The site on this ubiquitinyl hydrolase 1 from Boletales poses a problem of mixed chemistry: aliphatic and aromatic side chains lie among several acidic ones. A binder has to cover the greasy surface without paying too much to strip water from the nearby charges. All structures and binding effects described here are computed, and none has been measured.

Target sequence: MSTINNVASKQPSGSLLDHEESTNAEPTAFPSGHPILPEDMDIADLPVAQLYEMNQRHFEESIPTERPLMSEPAPFSVLKEEYANSPSFLVQIDELSRKGFTSIIRARGDGDCFYRSLAFAYIDRLIRAEDRELAVVTALSSLELGKDVLKSAQFDEIVYDLPYDVFADLIKRIISNSDRLTSAGLLKAFQDPEGTQTPQFIVMYLRLLTSAQIRIAPDDFYGFIMNPDTGMQMDVKEFCELFVDPMGKEADHVQIFALSRALHVHVKIAYLDGRSSDGKVEFVEFNHELDPTSQPLSLLYRPGHYDIIEKYDL

Starting design, a 68-residue minibinder: MFRLIRELAKLPEGFEAVYVYEASPNLEDVVRLLARIFGAYVDLEERDGLLYVYFFFDEEKYERFRRR

Predicted starting complex, target first:
């Protein structure tokens, strides 16, 4: 069992002025603790922007301020507590349970959560592989070839070599004789209690790989690239510089498509958005997997957030 | 340079850092990319074959420094 480090917070040093900053904050869209809705109102009837903002506040209020980067695995049913007053979400959660999803690993609600969740799921799949040595050798070979994509995109190896080494070295531990990486050890590495920045370097590498994949094949992406702040189409290079390369920038379908192609993986995303009156859950798949027998890496999308879901106990 | 990347990954908001390197053709571009990745403001000064790299995470501190 992993213990959350309570000193992982990067907030500025405390002062009495920190309380005044909190009191001077703009009014929230929703009260903390207890959402107050008209008796007959389903939150699915709210405008998308309001639902997104309410969902972001729900995550912040439901999660301790020192929440780890990746939480301990939990039964999928814990989501019912998070959405207890949201009937349209509860119906979708029941549908996902009926489809066999039994567990969830919740990621901290930050702009890196897609990349961090995908990285965790990717490595955990290698740990759980039937032929672990073959899986690791294949993954390392694929990652090494991925450096050719980075070079083709004109990234200097000074930028990506350290993040690459951090990622590859963690994967190599899966088949190490002396310090073998297990699923529990992977979780600890991603919680990073010793402050090694391992998950941040892995996210950095995945962002660079995503950026490179887009930059080397701009015709494949141009028509789908939109400035997320203005909704206007934008230059491919500028999109990468503003919304892919920087840490903390959220991923959308363009980034997910590019990264799944670069990693040769099948990504399957369940949309928990409260938008179906009959509880139907939309799945979006990005399948670039080379091994036809491999199962998808399954993620759960909630407006503004990604978590890992599995059909087996984690 | 690996030290710079490791330190940038650790820096909290508002932290200032100064690094000095031997100047090279690619180094300015690398440093500016690293600043974008980690959300830092950067000012570069080349003197006597050395590149001085000034990182800021606070925009007001960066603007005051740049105007000196």

The binder meets the site mainly through two helices. Each round mutates the working design, the best variant so far, and is judged against it.

## Round 1: V30I+F38V

In binder helix 2, Val30 touches target Asp156 and Val159, while Phe38 rests against target Met204 and Met247. The predicted call on V30I+F38V is weakened binding, so neither mutation is kept.

The binder sits differently: Ile30 retains only Asp156, and Val38 moves to target Tyr52 and Asn55. Lost hydrophobic contact is a plausible cause, but the two mutations cannot be separated.

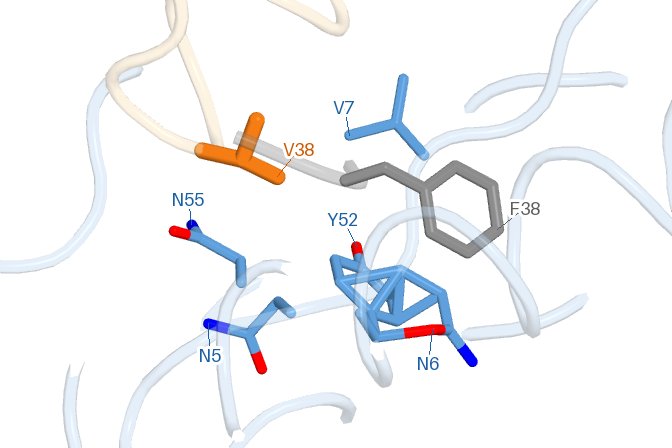
F38V near target Tyr52 and Asn55, with the old binder laid onto the new pose, the old side chain gray, the new one orange and target residues blue. These views use one predicted model apiece and draw its polar contacts as dashes; the discussion ignores those that don't recur across predictions.

## Round 2: A9F

Binder Ala9, in helix 1, contacts target Gln197 and Phe201. A9F is expected to leave binding about as it is, and alanine stays.

In a different pose, the ring also reaches target Gln200, Met204 and Met247. These extra contacts bring no evident benefit, perhaps because repositioning offsets them.

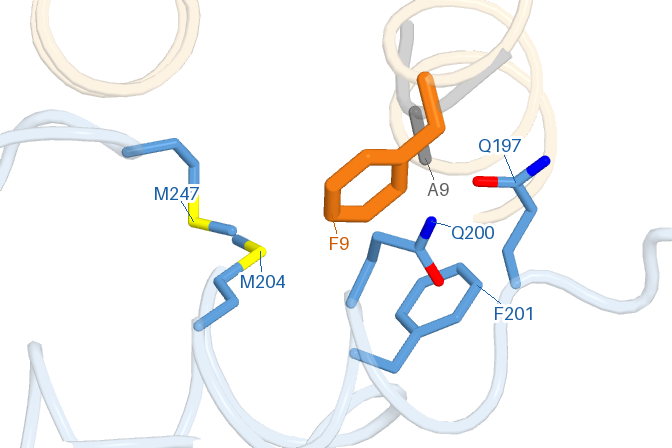
A9F with target Gln197, Gln200, Phe201, Met204 and Met247.

## Round 3: K10E

Binder Lys10, also in helix 1, lies against target Gln197. The K10E variant is predicted to keep roughly the affinity of the working design and is not adopted.

Glu10 still touches Gln197, although the pose changes. Tolerance of the reversal suggests that charge matters little here.

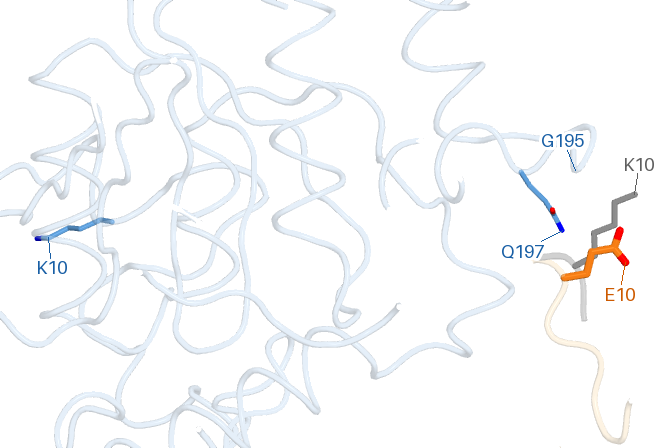
Binder K10E with the target's Lys10, Gly195 and Gln197.

## Round 4: F38N

This mutation puts a small amide in place of the binder ring that meets target Met204 and Met247. Engineered into the working design, F38N greatly loosens modelled binding and is dropped.

The variant cannot be placed reliably on the target. Presumably a polar amide is a poor substitute for a broad nonpolar face against methionines.

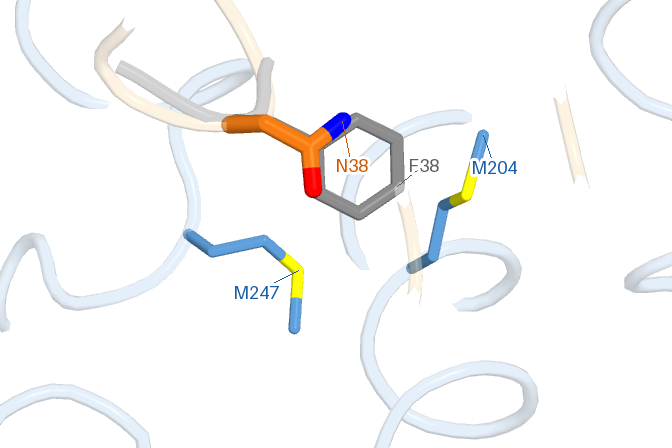
F38N laid onto the earlier pose, beside target Met204 and Met247.

## Round 5: F38I

Binder Phe38, the partner of those two methionines, now becomes a branched hydrophobic residue. In the F38I variant, predicted recognition of the target is far poorer, so phenylalanine stays.

The binder docks differently, with Ile38 against target Asn55. Together with the valine and asparagine variants, this suggests that the ring's reach and shape matter beyond hydrophobicity alone.

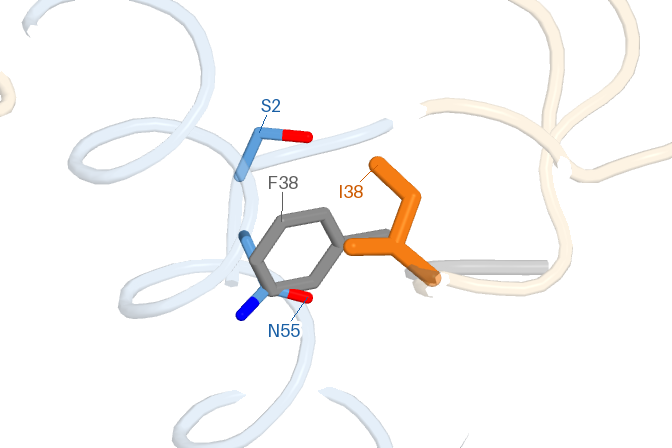
F38I near target Ser2 and Asn55, with the old binder laid onto the new pose.

## Round 6: V30H

Binder Val30, which touches target Asp156 and Val159, is exchanged for histidine. V30H is computed to be strongly unfavorable and is set aside.

His30 keeps both neighbors and adds target Ile158 in a changed pose. The contacts alone do not explain the loss; a larger, polar ring may fit less well than compact valine.

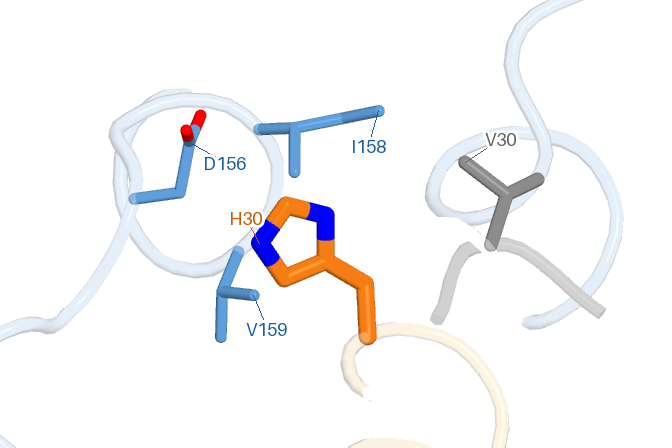
V30H with target Asp156, Ile158 and Val159, shown in the new pose.

## Round 7: L33R

Binder Leu33, in helix 2, sits against target Phe155 and Val159. For L33R, the prediction is weaker binding, and leucine is retained.

In the rearranged complex, Arg33 keeps Phe155, loses Val159 and approaches target Arg215. Repulsion between like charges probably compounds the loss of nonpolar contact.

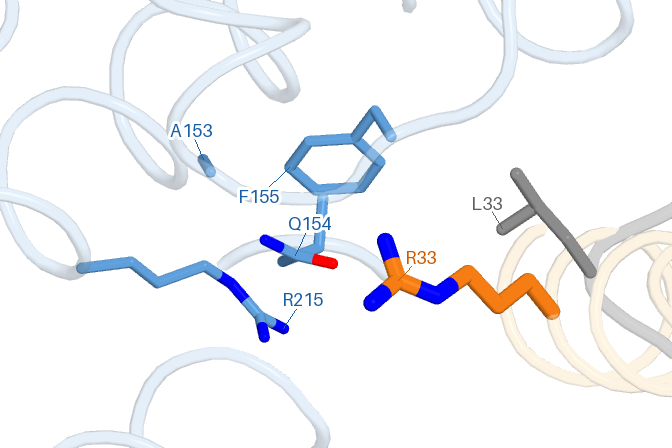
L33R with target Phe155 and Arg215, shown in the new pose.

## Round 8: L34W

Binder Leu34, next along helix 2, touches target Val159. L34W is expected to weaken binding severely and is not carried forward.

Trp34 reaches target Ile158 as well, and the pose shifts. Binder Arg6 leaves target Leu162 and hydrogen-bonds to the backbone of Thr196, while binder Lys10 and Phe15 meet target Phe59 and His58, respectively. The bulky indole seems to push the helices into a less suitable position.

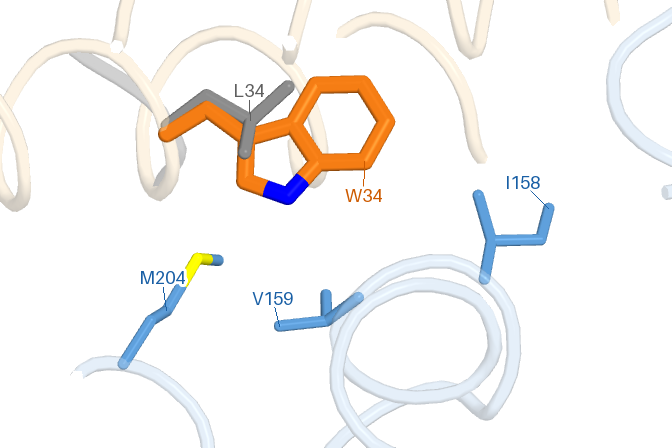
L34W with target Ile158, Val159 and Met204, shown in the new pose.

## Round 9: L33G

Here binder Leu33 loses the side chain that contacts target Phe155 and Val159. The L33G variant is predicted to lose much of its affinity and is discarded.

No dependable bound arrangement emerges. Glycine offers no side chain to bury and tends to destabilize helices, which may explain why it fares worse than arginine.

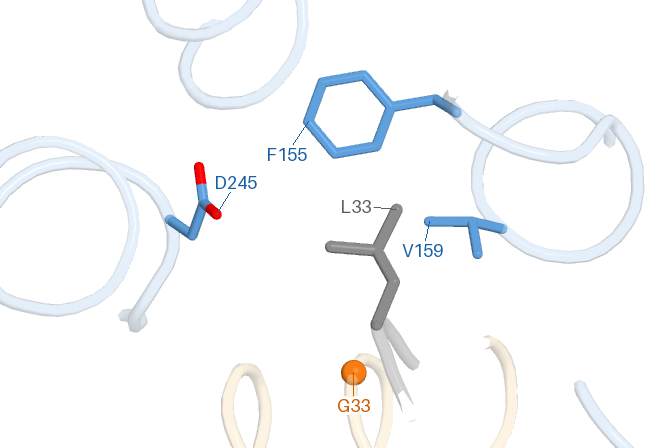
L33G with target Phe155, Val159 and Asp245.

## Round 10: F2R+R36Y

Binder Phe2, in helix 1, lies against target Asp161 and Leu162, while binder Arg36, in helix 2, only grazes target Glu241 and Pro246. Introduced together, F2R+R36Y tightens modelled binding, and this variant becomes the working design.

In a new pose, Arg2 forms salt bridges with target Asp161 and Asp165 while still touching Leu162. Tyr36 rests on Glu241 and Pro246 and hydrogen-bonds to the Glu241 backbone. Both changes look complementary, but this round cannot divide the credit.

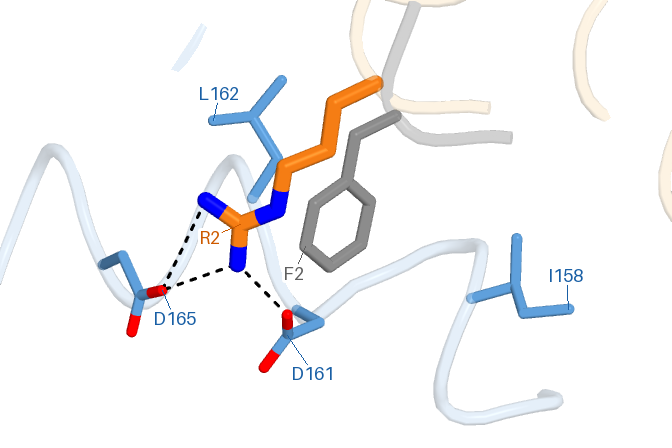
F2R with target Ile158, Asp161, Leu162 and Asp165.

## Round 11: A9D

Binder Ala9, beside target Gln197 and Phe201, acquires a carboxylate. In the A9D variant, computed recognition is far poorer than in the working design, which keeps alanine.

The binder's placement becomes uncertain. Since phenylalanine is tolerated here, size is an unlikely cause; burying a charge against Phe201, or weakening the helix, is more plausible.

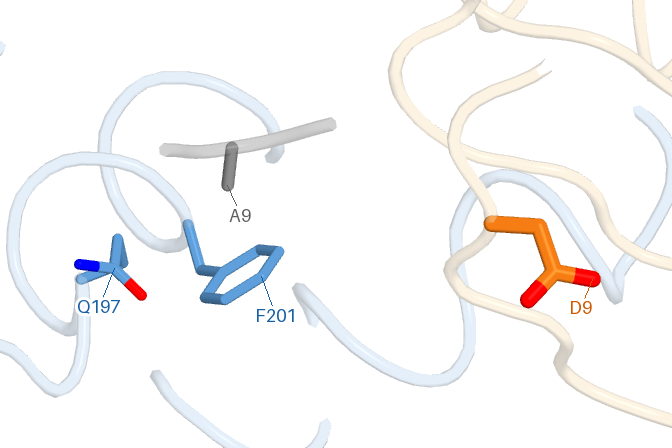
A9D laid onto the earlier pose, beside target Gln197 and Phe201.

## Round 12: Y36F

Binder Tyr36 contacts target Glu241 and Pro246 and hydrogen-bonds to the Glu241 backbone. Y36F, which removes only the hydroxyl, is predicted to be unfavorable and is not kept.

The pose shifts, and Phe36 touches both residues without making the hydrogen bond. That bond therefore appears to be a useful part of tyrosine's contribution.

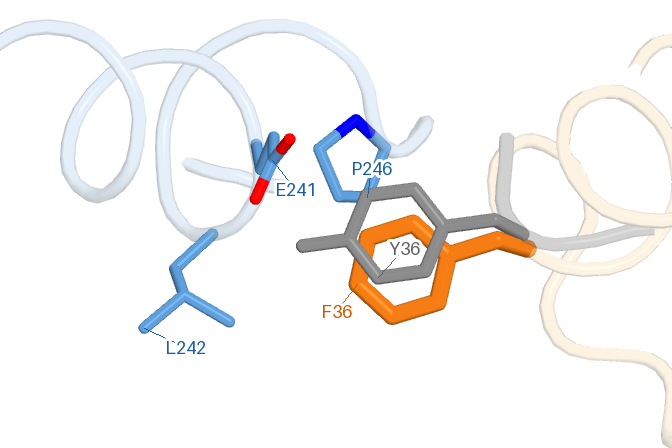
Y36F with target Glu241, Leu242 and Pro246, shown in the new pose.

## Round 13: F15S

Binder Phe15 lies in strand 1 and makes no consistent contact with the target. The computed call on F15S is improved binding, and it joins the working design.

Ser15 has no steady partner either. As the pose shifts, binder Ala9 leaves target Gln197 and binder Tyr36 leaves target Pro246. The contacts do not explain the gain.

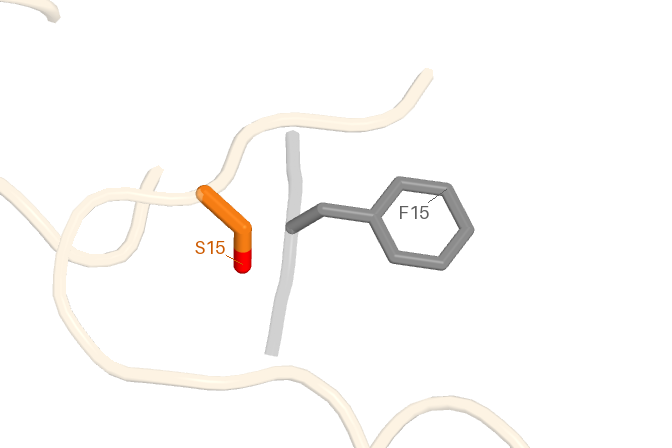
F15S with the old binder laid onto the new pose and no target residue close enough to draw.

## Round 14: R2M+I5L

In helix 1, binder Arg2 pairs with target Asp161 and Asp165 and touches Leu162, while binder Ile5 contacts target Leu162 and Phe201. R2M+I5L is expected to weaken binding greatly, so both are dropped.

In a different pose, Met2 has no stable contact, although Leu5 adds target Pro163 and Met204. Losing the salt bridges is the likely cost, but an effect of leucine cannot be excluded.

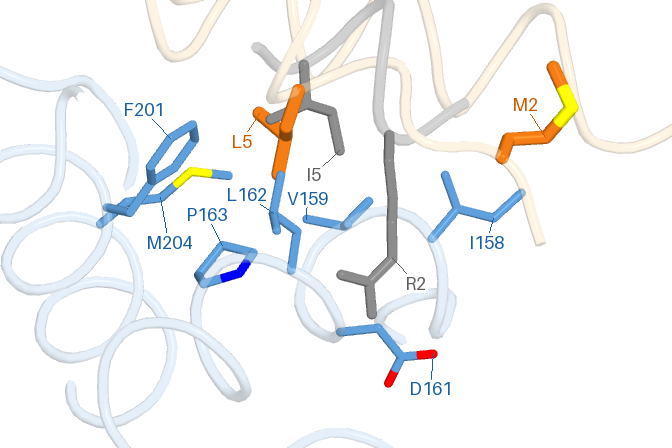
R2M+I5L with target residues including Asp161, Leu162, Pro163, Phe201 and Met204.

## Round 15: Y36N

Binder Tyr36 now leans on target Glu241 and hydrogen-bonds to its backbone. The Y36N variant is predicted to gain affinity and becomes the working design.

Asn36 keeps the hydrogen bond without the ring's packing, and in the shifted pose binder Val30 loses a contact with target Ile158. Read alongside Y36F, this suggests that a well-placed donor matters more here than aromatic bulk.

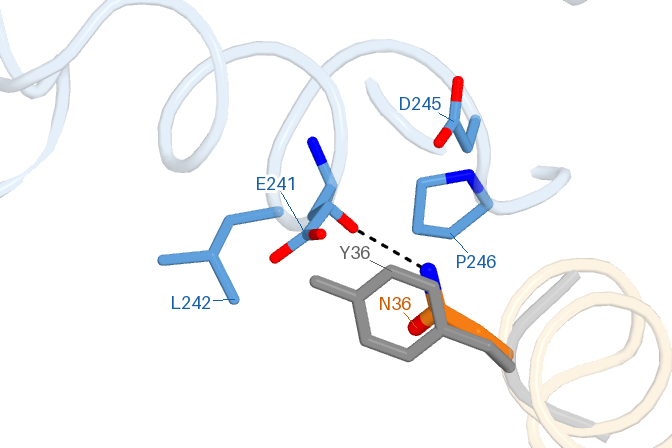
Y36N with target Glu241, Leu242, Asp245 and Pro246.

## What the predictions favor

The best design overall carries F2R+F15S+Y36N and is predicted to bind far better than the start, with a confidently modelled interface.

Final sequence: MRRLIRELAKLPEGSEAVYVYEASPNLEDVVRLLANIFGAYVDLEERDGLLYVYFFFDEEKYERFRRR

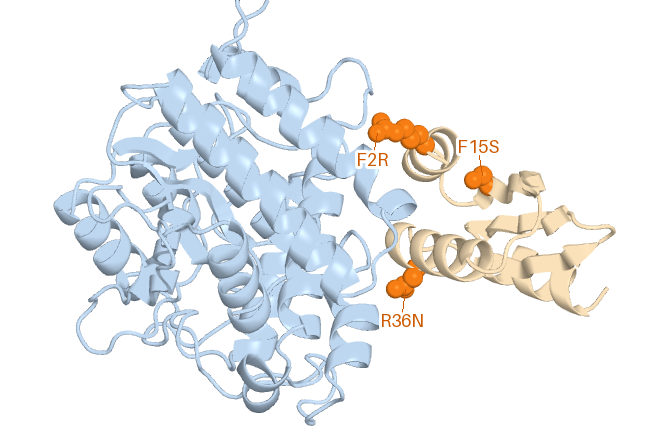
The whole final complex, with the target pale blue, the binder pale orange and side chains that differ from the start as orange spheres.

The predictions favor a closely fitted hydrophobic center: compact Val30, Leu33 and Leu34 on the binder around target Val159, and an aromatic ring at binder position 38 against target Met204. Binder Ile5 and Ile37 also cover Met204, and Ile37 makes a backbone hydrogen bond to target Met247, though neither position is tested alone.

Around that center, they favor matched polar groups: arginine at binder position 2 for target Asp161 and Asp165, a preference inferred only from paired mutations, and a small hydrogen-bond donor at binder position 36 for the backbone of target Glu241. Elsewhere on the binder, serine is preferred to phenylalanine at 15 for unclear reasons, and position 10 accepts either charge. The predictions argue against aspartate at 9, bulky rings at 30 or 34, arginine or glycine at 33, and giving up the ring at 38.